# Substitutions in a nanobody against a LysR-type domain

The target is an HTH lysR-type domain-containing protein from Pararhodobacter oceanensis.

Target sequence: MNDAQRDYDIARLRTFVAIVKTGDLQAAAEQLKTSHAQVSVRLRSLEDHWGVELFKRTPSGMILTAAGAALLPKARAILAESNPNPIRKRHDPGG

Starting nanobody, numbered sequentially: QVQLQESGGGLVQAGGSLRLSCAASGNIVSTYRMGWYRQAPGKEREFVAAIGYNGSTNYADSVKGRFTISRDNAKNTVYLQMNSLKPEDTAVYYCASGAGVYWGQGTQVTVSS

Modelled complex:
């Protein structure tokens, strides 16, 4: 995997995690300092890649599907490895 | 793994008030959307209220004007003030974070006529 592809993969995973935290595409876009359209494109790209829906859209916001819940710990682990932040160790029992 | 713990449920007469609390074991209340859901016997779980990371609030039509969601970031706790309670508010109330990534075990609210 080249650096450009890795950076794109990381951006998509960061977008996924932002939607998980905020529950809303527009709020995720604001947190990521990008457009709603870009958040939507990145989410759709992830869903196409995995062949599953990661969120259910509801009138009150986004709700994680079972597939999305399964992706979340993997996404966090990948993001933690690409950013060696000493705040959390790899062995912490957070799942 | 973040744990959410609800408290403050109980038995109350119609027209009364209760305040629910949701304490989080991780420091997430300031950065996650936090919400309340409820499930009555024989019914599907339904949305009640949410507060976004920026403080914006959203309510189900059935509770607007009667319920107020708030948070205390220093205590990592979210509250649901429930006023003018009706028997139809009887349910187990669940706290949830983000897009439903963390859920509490629930607290029972029973409103008698």
């Amino acid at each position: 995997m080249n650096d450009a592809q890795r950076d794109y993969d990381i951006a998509r995973l960061r977008t996924f995690v932002a939607i998980v935290k905020t529950g809303d595409l527009q709020a995720a876009a604001e947190q990521l300092k990008t457009s709603h359209a870009q958040v939507s494109v990145r989410l759709r790209s992830l869903e196409d890649h995995w062949g599953v829906e990661l969120f259910k859209r509801t009138p009150s916001g986004m709700i994680l599907t079972a597939a999305g819940a399964a992706l979340l710990p993997k996404a966090r682990a990948i993001l933690a490895e690409s950013n060696p932040n000493p705040i959390r160790k790899r062995h912490d029992p957070g799942g | 793994q973040v744990q959410l713990q609800e408290s403050g449920g109980g038995l109350v007469q119609a027209g009364g008030s209760l305040r629910l609390s949701c304490a989080a074991s991780g420091n997430i209340v300031s950065t996650y959307r936090m919400g309340w859901y409820r499930q009555a016997p024989g019914k599907e779980r339904e949305f009640v209220a949410a507060i976004g990371y920026n403080g914006s609030t959203n309510y189900a039509d059935s509770v607007k004007g009667r319920f107020t969601i708030s948070r205390d970031n220093a205590k990592n706790t979210v509250y649901l003030q429930m006023n003018s309670l009706k028997p139809e508010d009887t349910a187990v109330y669940y706290c949830a974070s983000g897009a439903g990534v963390y859920w509490g075990q629930g607290t029972q609210v029973t409103v008698s006529s």

All structures and binding outcomes here are predictions from modeled complexes, not measurements.

## Asn58 to Asp, Gly100 to Leu, Val101 to Ala

Q: Binder Asn58 (CDR2) grazes target Ser60. In CDR3, Gly100 brushes target Ile63, and Val101 rests against target Val20 and Leu72. What happens to binding with these substitutions?

A: It probably deteriorates, so the starting design remains the parent sequence. The candidate cannot be placed reliably, but alanine may cover the hydrophobic patch less well.

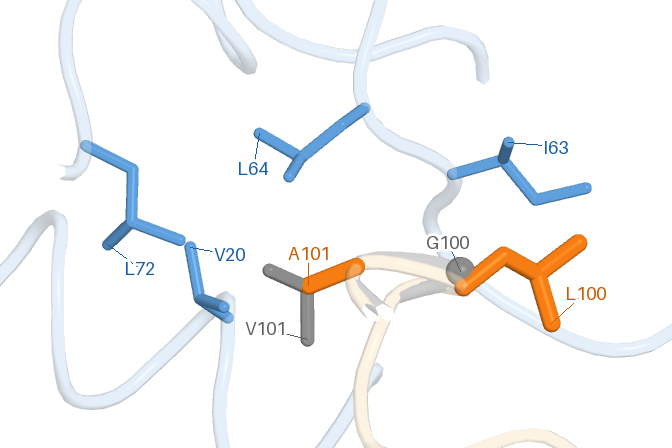
Val101 to Ala and Gly100 to Leu near target Val20, Ile63 and Leu72, with old side chains gray, new ones orange and target residues blue. These views use one predicted model apiece and draw its polar contacts as dashes; the discussion ignores those that don't recur across predictions.

## Arg33 to Asp, Asn54 to Gln, Gly100 to Ser

Q: Binder Arg33 (CDR1) hydrogen-bonds to the backbone of target Lys21 and Ser60, while Asn54 (CDR2) and Gly100 skim target Glu30 and Ile63. Assume all three change. Is binding predicted to drop?

A: Yes, steeply. No dependable pose emerges, though Asp33 might be repelled by target Asp24.

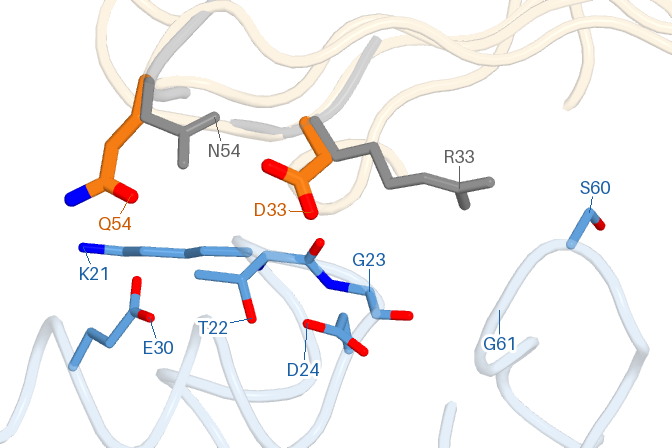
Arg33 to Asp and Asn54 to Gln, overlaid on the parent pose near target Lys21, Asp24 and Glu30.

## Tyr53 to Arg, Gly98 to Asn, Gly100 to Ser

Q: Binder Tyr53 (CDR2) lies against target Thr22 and Ala27. Gly98 (CDR3) grazes target Val20, Lys21 and Gly23, and Gly100 target Ile63. Should we consider this candidate a downgrade?

A: Yes, a large predicted downgrade, with an uncertain pose. Losing aromatic packing or glycine flexibility could each contribute.

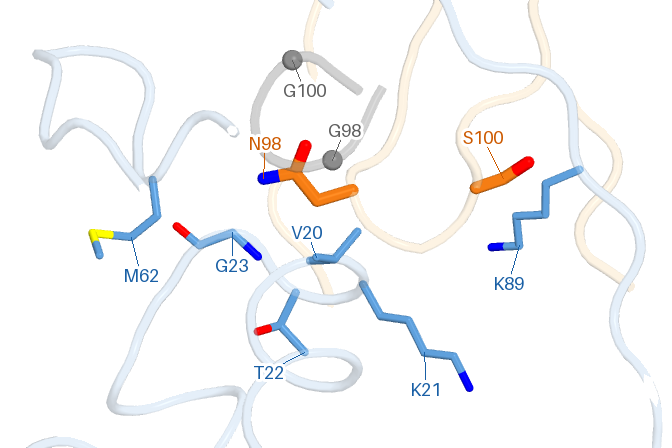
Gly98 to Asn and Gly100 to Ser near target Val20, Lys21 and Gly23.

## Ala99 to Tyr, Gly100 to Phe, Val101 to Tyr

Q: Binder Ala99 (CDR3) forms backbone hydrogen bonds with target Val20 and Leu64 and nestles against Val20, Phe55 and Ile63. Gly100 skims target Ile63, and Val101 meets target Val20 and Leu72. What do three aromatics do to binding?

A: It probably deteriorates sharply. The model finds no convincing placement, perhaps because the rings crowd a close backbone approach.

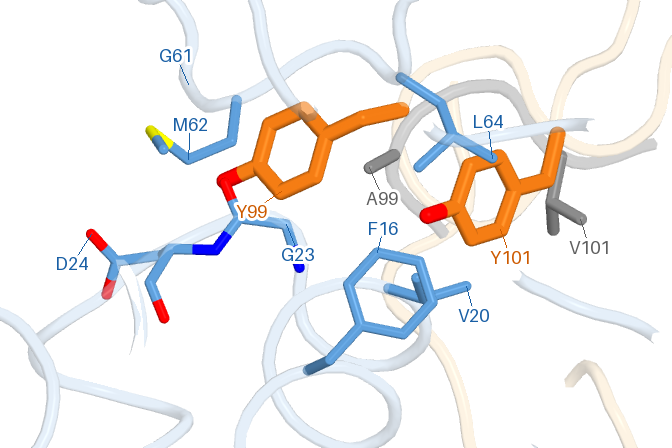
Ala99 to Tyr and Val101 to Tyr, overlaid on the parent pose near target Val20 and Leu64.

## Asn58 to Ala

Q: Binder Asn58 only brushes target Ser60. Assume alanine replaces it. Is binding predicted to drop?

A: No, it is predicted to stay about level, and the parent sequence stands. Ala58 makes no lasting contact, suggesting the amide contributes little.

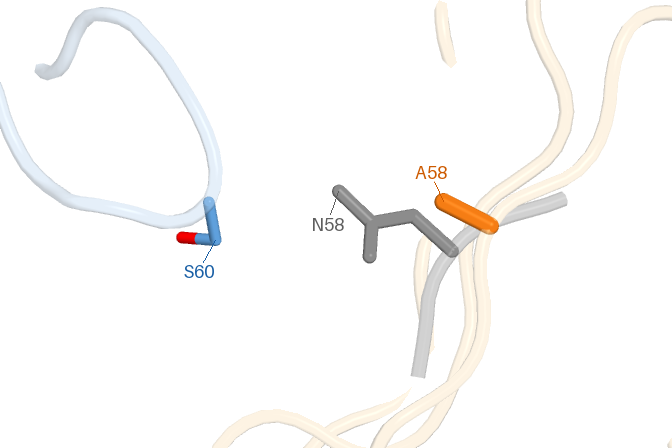
Asn58 to Ala beside target Ser60.

## Thr31 to Tyr, Tyr32 to Trp, Gly98 to Glu

Q: In the binder's CDR1, Thr31 grazes target Lys21 and Gln31, while Tyr32 leans on target Lys21 and hydrogen-bonds to Arg76. Gly98 skims target Val20, Lys21 and Gly23. Is enlarging all three a downgrade?

A: Yes, a severe one in the prediction. Added bulk is a plausible cause, but no trustworthy pose confirms it.

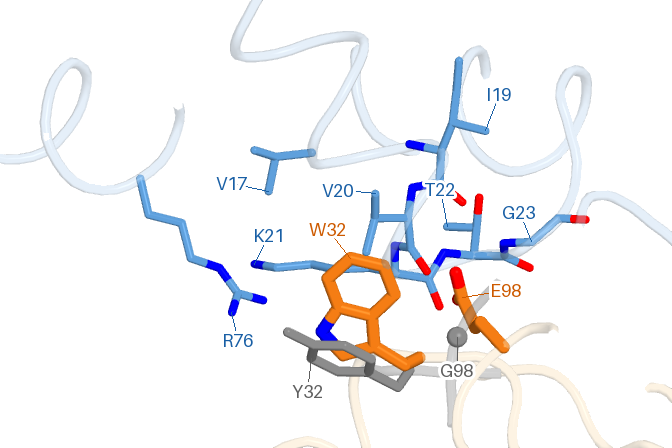
Gly98 to Glu and Tyr32 to Trp, overlaid on the parent pose near target Lys21 and Arg76.

## Tyr32 to Asn, Arg33 to Asn, Gly52 to Arg

Q: Binder Tyr32 contacts target Lys21 and Arg76, Arg33 contacts target Lys21, Thr22, Gly23 and Ser60, and Gly52 (CDR2) has no steady partner. What happens to binding here?

A: It probably improves greatly, and this candidate becomes the parent sequence. Asn32 hydrogen-bonds to the backbone of target Lys21 and rests against Lys21 and Thr22. Asn33 pairs backbones with target Thr22 and bonds to the backbone of Gly23 and Ser60. Arg52 forms a salt bridge with target Asp24.

Binder Ala50 also gains contact with target Ser60, and Tyr53 with target Asp24 and Gln26. Compact amides likely suit the exposed backbone, and arginine the acid, but their shares cannot be separated.

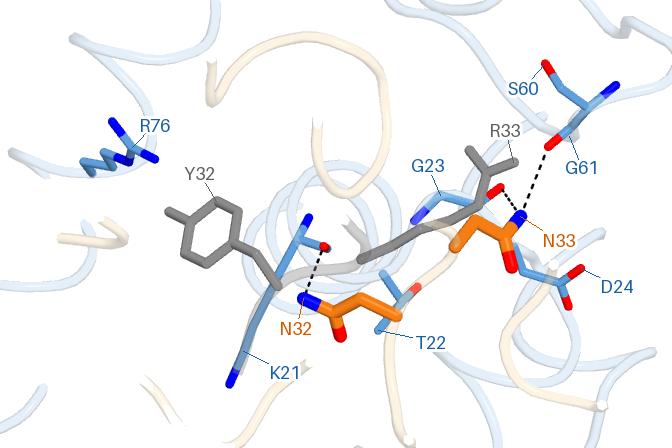
Arg33 to Asn and Tyr32 to Asn near target Lys21, Thr22, Gly23 and Ser60.

## Ala50 to Gln, Arg52 to Gln, Ser97 to Arg

Q: Binder Ala50 (CDR2) sits against target Ser60, Arg52 pairs with target Asp24, and Ser97 (CDR3) brushes target Lys21. Assume all three change. Is binding predicted to drop?

A: Yes, heavily. The pose is unresolved, but Gln52 cannot form a salt bridge, and Gln50 may be too large.

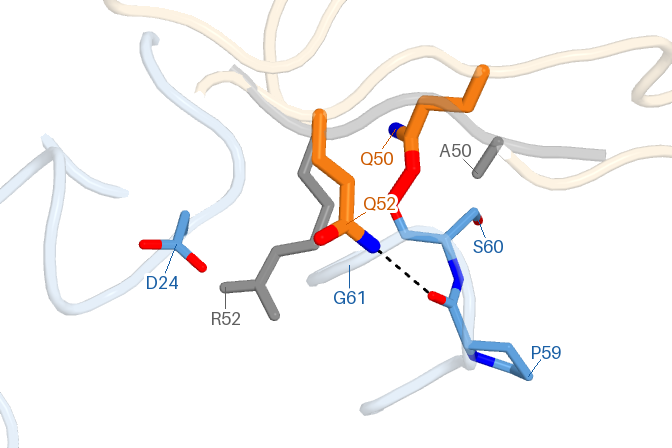
Ala50 to Gln and Arg52 to Gln near target Asp24 and Ser60.

## Asn58 to Ala, Ala99 to Gly, Val101 to Glu

Q: Binder Asn58 now meets target Pro59. Ala99 lies among target Val20, Phe55, Ile63 and Leu64, and Val101 against target Val20, Leu64 and Leu72. Is this candidate a downgrade?

A: No, a predicted upgrade, and our new parent sequence. Ala58 still meets target Pro59, and Gly99 gives up side-chain packing but retains both backbone hydrogen bonds. Glu101 stays against target Val20 and forms a salt bridge with Arg76.

That charge pair may explain the gain, though it is not tested alone. Meanwhile the binder loses Asn32's hydrogen bond, Arg52's salt bridge and Tyr53's contact with target Gln26.

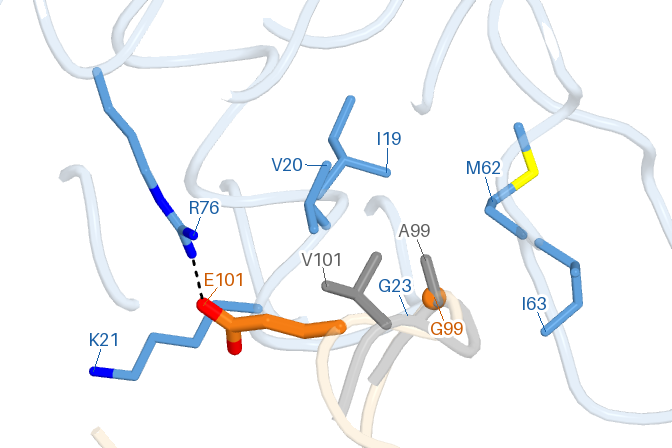
Ala99 to Gly and Val101 to Glu near target Val20, Ile63 and Arg76.

## Gly99 to Met

Q: Binder Gly99 pairs its backbone with target Val20 and Leu64. What happens to binding with methionine there?

A: It probably deteriorates badly, and the pose becomes unreliable. Since alanine and glycine both fit, the backbone pairing likely leaves room for little more than a methyl group.

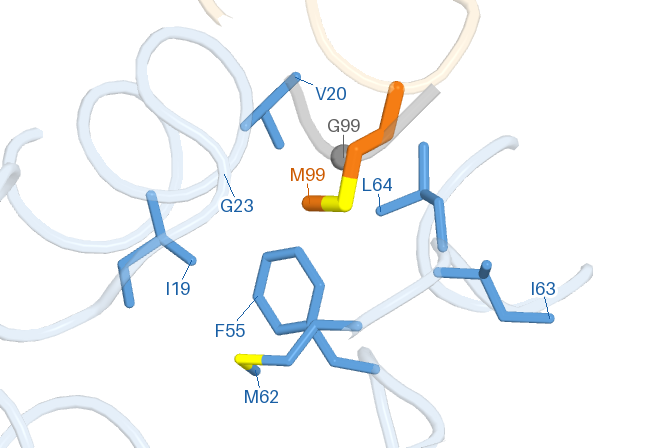
Gly99 to Met near target Val20, Phe55, Ile63 and Leu64.

## Asn33 to Ser

Q: Binder Asn33 hydrogen-bonds to the backbone of target Thr22, Gly23 and Ser60. Assume serine takes over. Is binding predicted to drop?

A: Yes, markedly. Ser33 bonds to the backbone of target Lys21 and Thr22 instead. Binder Asn32, Ala50 and Tyr53 lose target Thr22, Ser60 and Asp24 respectively, although Glu101 gains target Leu72. Serine seems too short to reach across to Ser60, as both asparagine and arginine do.

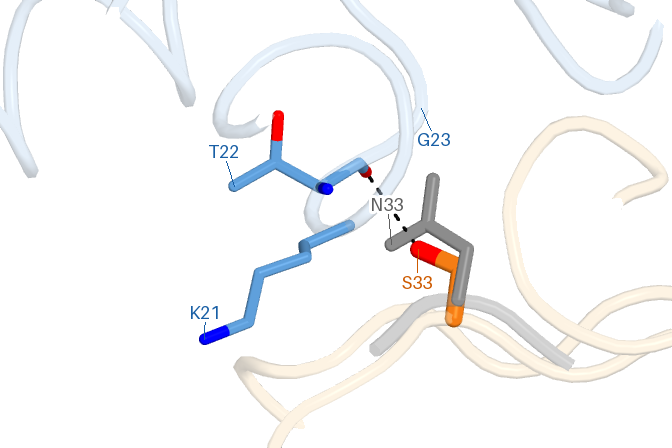
Asn33 to Ser near target Lys21, Thr22 and Gly23, with the parent overlaid on the new pose.

## Arg52 to Lys, Gly98 to Tyr, Gly100 to Arg

Q: Binder Arg52 now hydrogen-bonds to the backbone of target Pro59. Gly98 skims target Val20 through Gly23, Met62 and Ile63, and Gly100 skims target Val20, Ile63 and Leu64. Should we call this candidate a downgrade?

A: Yes, a major predicted downgrade, without a credible pose. Glycines with so many close neighbors may have no space for large replacements.

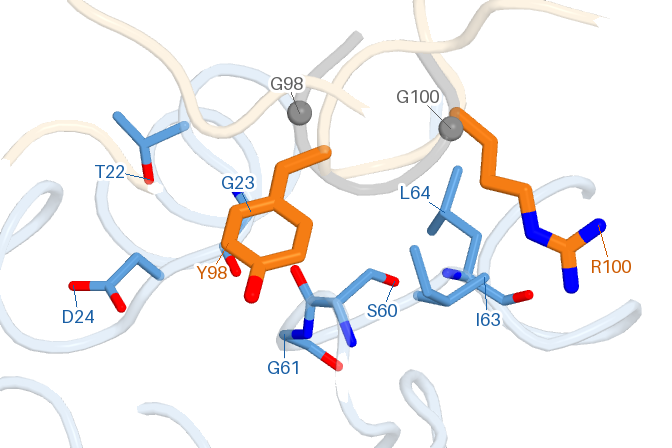
Gly98 to Tyr and Gly100 to Arg, overlaid on the parent pose near target Gly23, Ile63 and Leu64.

## Gly98 to Asp, Gly100 to Gln, Glu101 to Asp

Q: Binder Gly98 and Gly100 both graze target Val20 and Ile63, while Glu101 pairs with target Arg76. How does binding respond to these substitutions?

A: It probably deteriorates greatly. Placement is uncertain, but the glycines may again matter, and the shorter Asp101 might miss target Arg76.

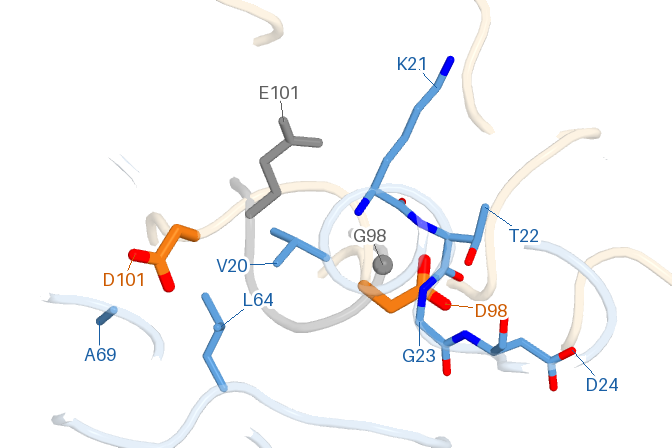
Gly98 to Asp and Glu101 to Asp, overlaid on the parent pose near target Val20, Lys21 and Leu64.

## Asn33 to Lys, Tyr53 to Asn, Gly99 to Tyr

Q: Binder Asn33 bonds to target Thr22, Gly23 and Ser60, Tyr53 covers target Asp24 and Ala27, and Gly99 bonds to target Val20 and Leu64. Assume all three change. Is binding predicted to drop?

A: Yes, sharply, with no settled pose. Given the methionine result, Tyr99 is a likely contributor.

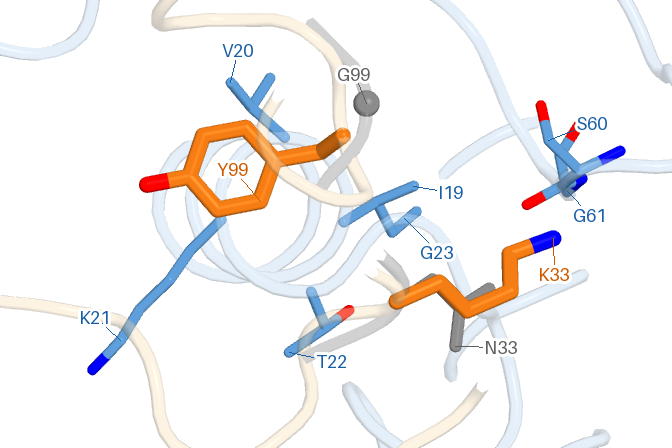
Gly99 to Tyr and Asn33 to Lys, overlaid on the parent pose near target Val20, Thr22 and Ser60.

## Asn32 to Gln, Tyr53 to Lys, Glu101 to Met

Q: Binder Asn32 rests against target Lys21 and Thr22, Tyr53 against target Asp24 and Ala27, and Glu101 against target Val20 and Arg76. Is this candidate a downgrade?

A: Yes, a predicted downgrade. Gln32 only brushes target Lys21, Lys53 finds no steady partner, and Met101 trades the salt bridge for packing against target Val20, Lys21 and Leu72. Binder Asn33 loses its bonds to target Gly23 and Ser60, while framework Tyr37 and Trp103 gain target Ile63. The added packing apparently cannot offset these losses.

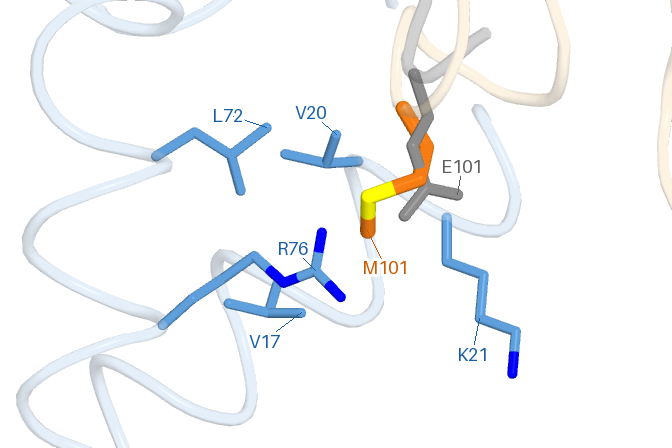
Glu101 to Met near target Val20, Lys21, Leu72 and Arg76.

## Tyr53 to Ile, Gly100 to Arg, Glu101 to Asp

Q: Binder Tyr53 covers target Asp24 and Ala27, Gly100 skims target Val20, Ile63 and Leu64, and Glu101 pairs with target Arg76. What happens to binding this time?

A: It probably deteriorates severely. No reliable pose is available, so contacts cannot tell us which substitution is responsible.

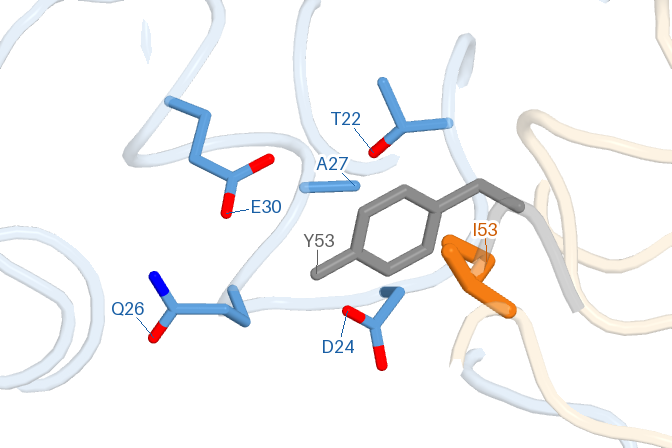
Tyr53 to Ile near target Asp24, Gln26 and Ala27.

## Ala50 to Gly

Q: Binder Ala50 presses against target Ser60. Assume we remove its methyl group. Is binding predicted to drop?

A: No, it is predicted to rise, making this the parent sequence. Gly50 only grazes target Ser60, while Asn33 gains packing against target Gly23 and Asp24 and a hydrogen bond to Asp24. Binder Tyr37 and Arg52 lose hydrogen bonds to target Ser60 and Pro59, respectively. The freed space may let Asn33 settle closer.

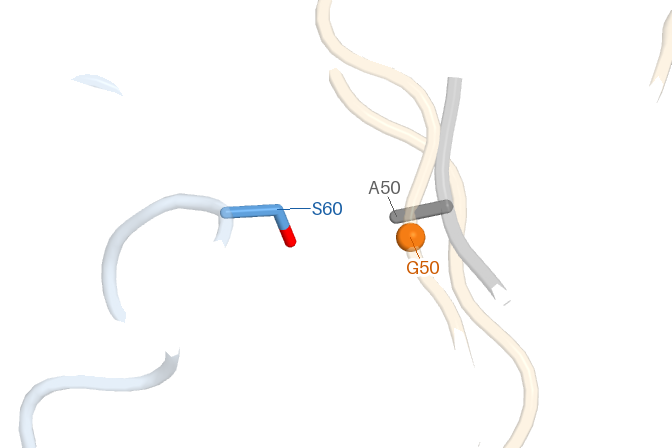
Ala50 to Gly beside target Ser60.

## Asn32 to Tyr, Asn33 to Ser, Gly98 to Phe

Q: Binder Asn32 meets target Lys21 and Thr22, Asn33 bonds to target Thr22, Gly23, Asp24 and Ser60, and Gly98 skims target Val20 through Gly23, Met62 and Ile63. Should this candidate count as a downgrade?

A: Yes, a large predicted downgrade, with a doubtful pose. Ser33 already fares poorly alone, and Phe98 may add crowding.

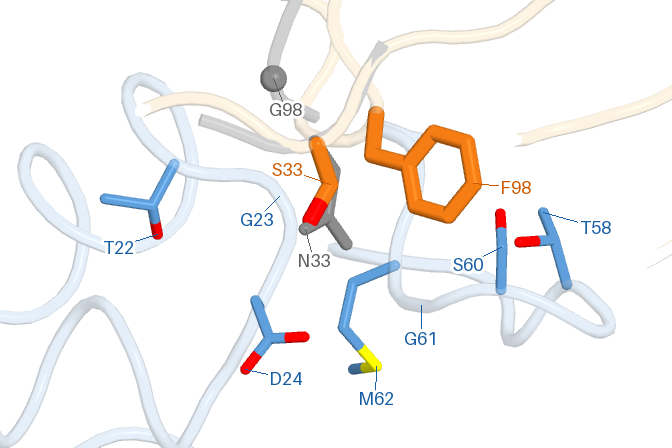
Asn33 to Ser and Gly98 to Phe, overlaid on the parent pose near target Gly23, Asp24 and Ser60.

## What the target wants from a binder

The best design carries Asn32, Asn33, Gly50, Arg52, Ala58, Gly99 and Glu101, and is predicted to bind far better than the start.

Final sequence: QVQLQESGGGLVQAGGSLRLSCAASGNIVSTNNMGWYRQAPGKEREFVAGIRYNGSTAYADSVKGRFTISRDNAKNTVYLQMNSLKPEDTAVYYCASGGGEYWGQGTQVTVSS

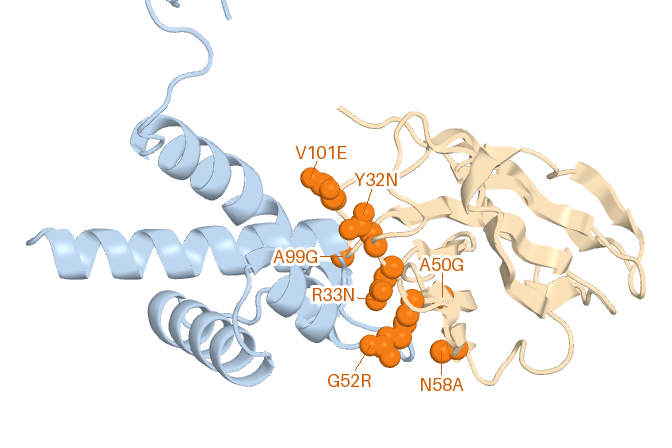
The final complex, with the target pale blue, the binder pale orange and substituted side chains as orange spheres.

The predictions favor a close approach to the target's backbone. Binder Asn33 links the target's Thr22 to Asp24 stretch with Ser60, Asn32 rests against target Lys21 and Thr22, and Gly99 pairs with target Val20 and Leu64. Glycine at binder position 50 appears to make room.

Complementary charges flank this core in the final model: binder Arg52 with target Asp24, and binder Glu101 with target Arg76. Binder Tyr53 covers target Asp24 and Ala27, Ala58 and framework Phe47 meet target Pro59 and Ser60, and Tyr37 and Trp103 meet target Ile63.

The predictions most clearly disfavor bulk at binder position 99 and serine at 33. They also favor keeping Tyr53, Gly98 and Gly100: every candidate replacing one fares worse, although none of those substitutions is tested alone.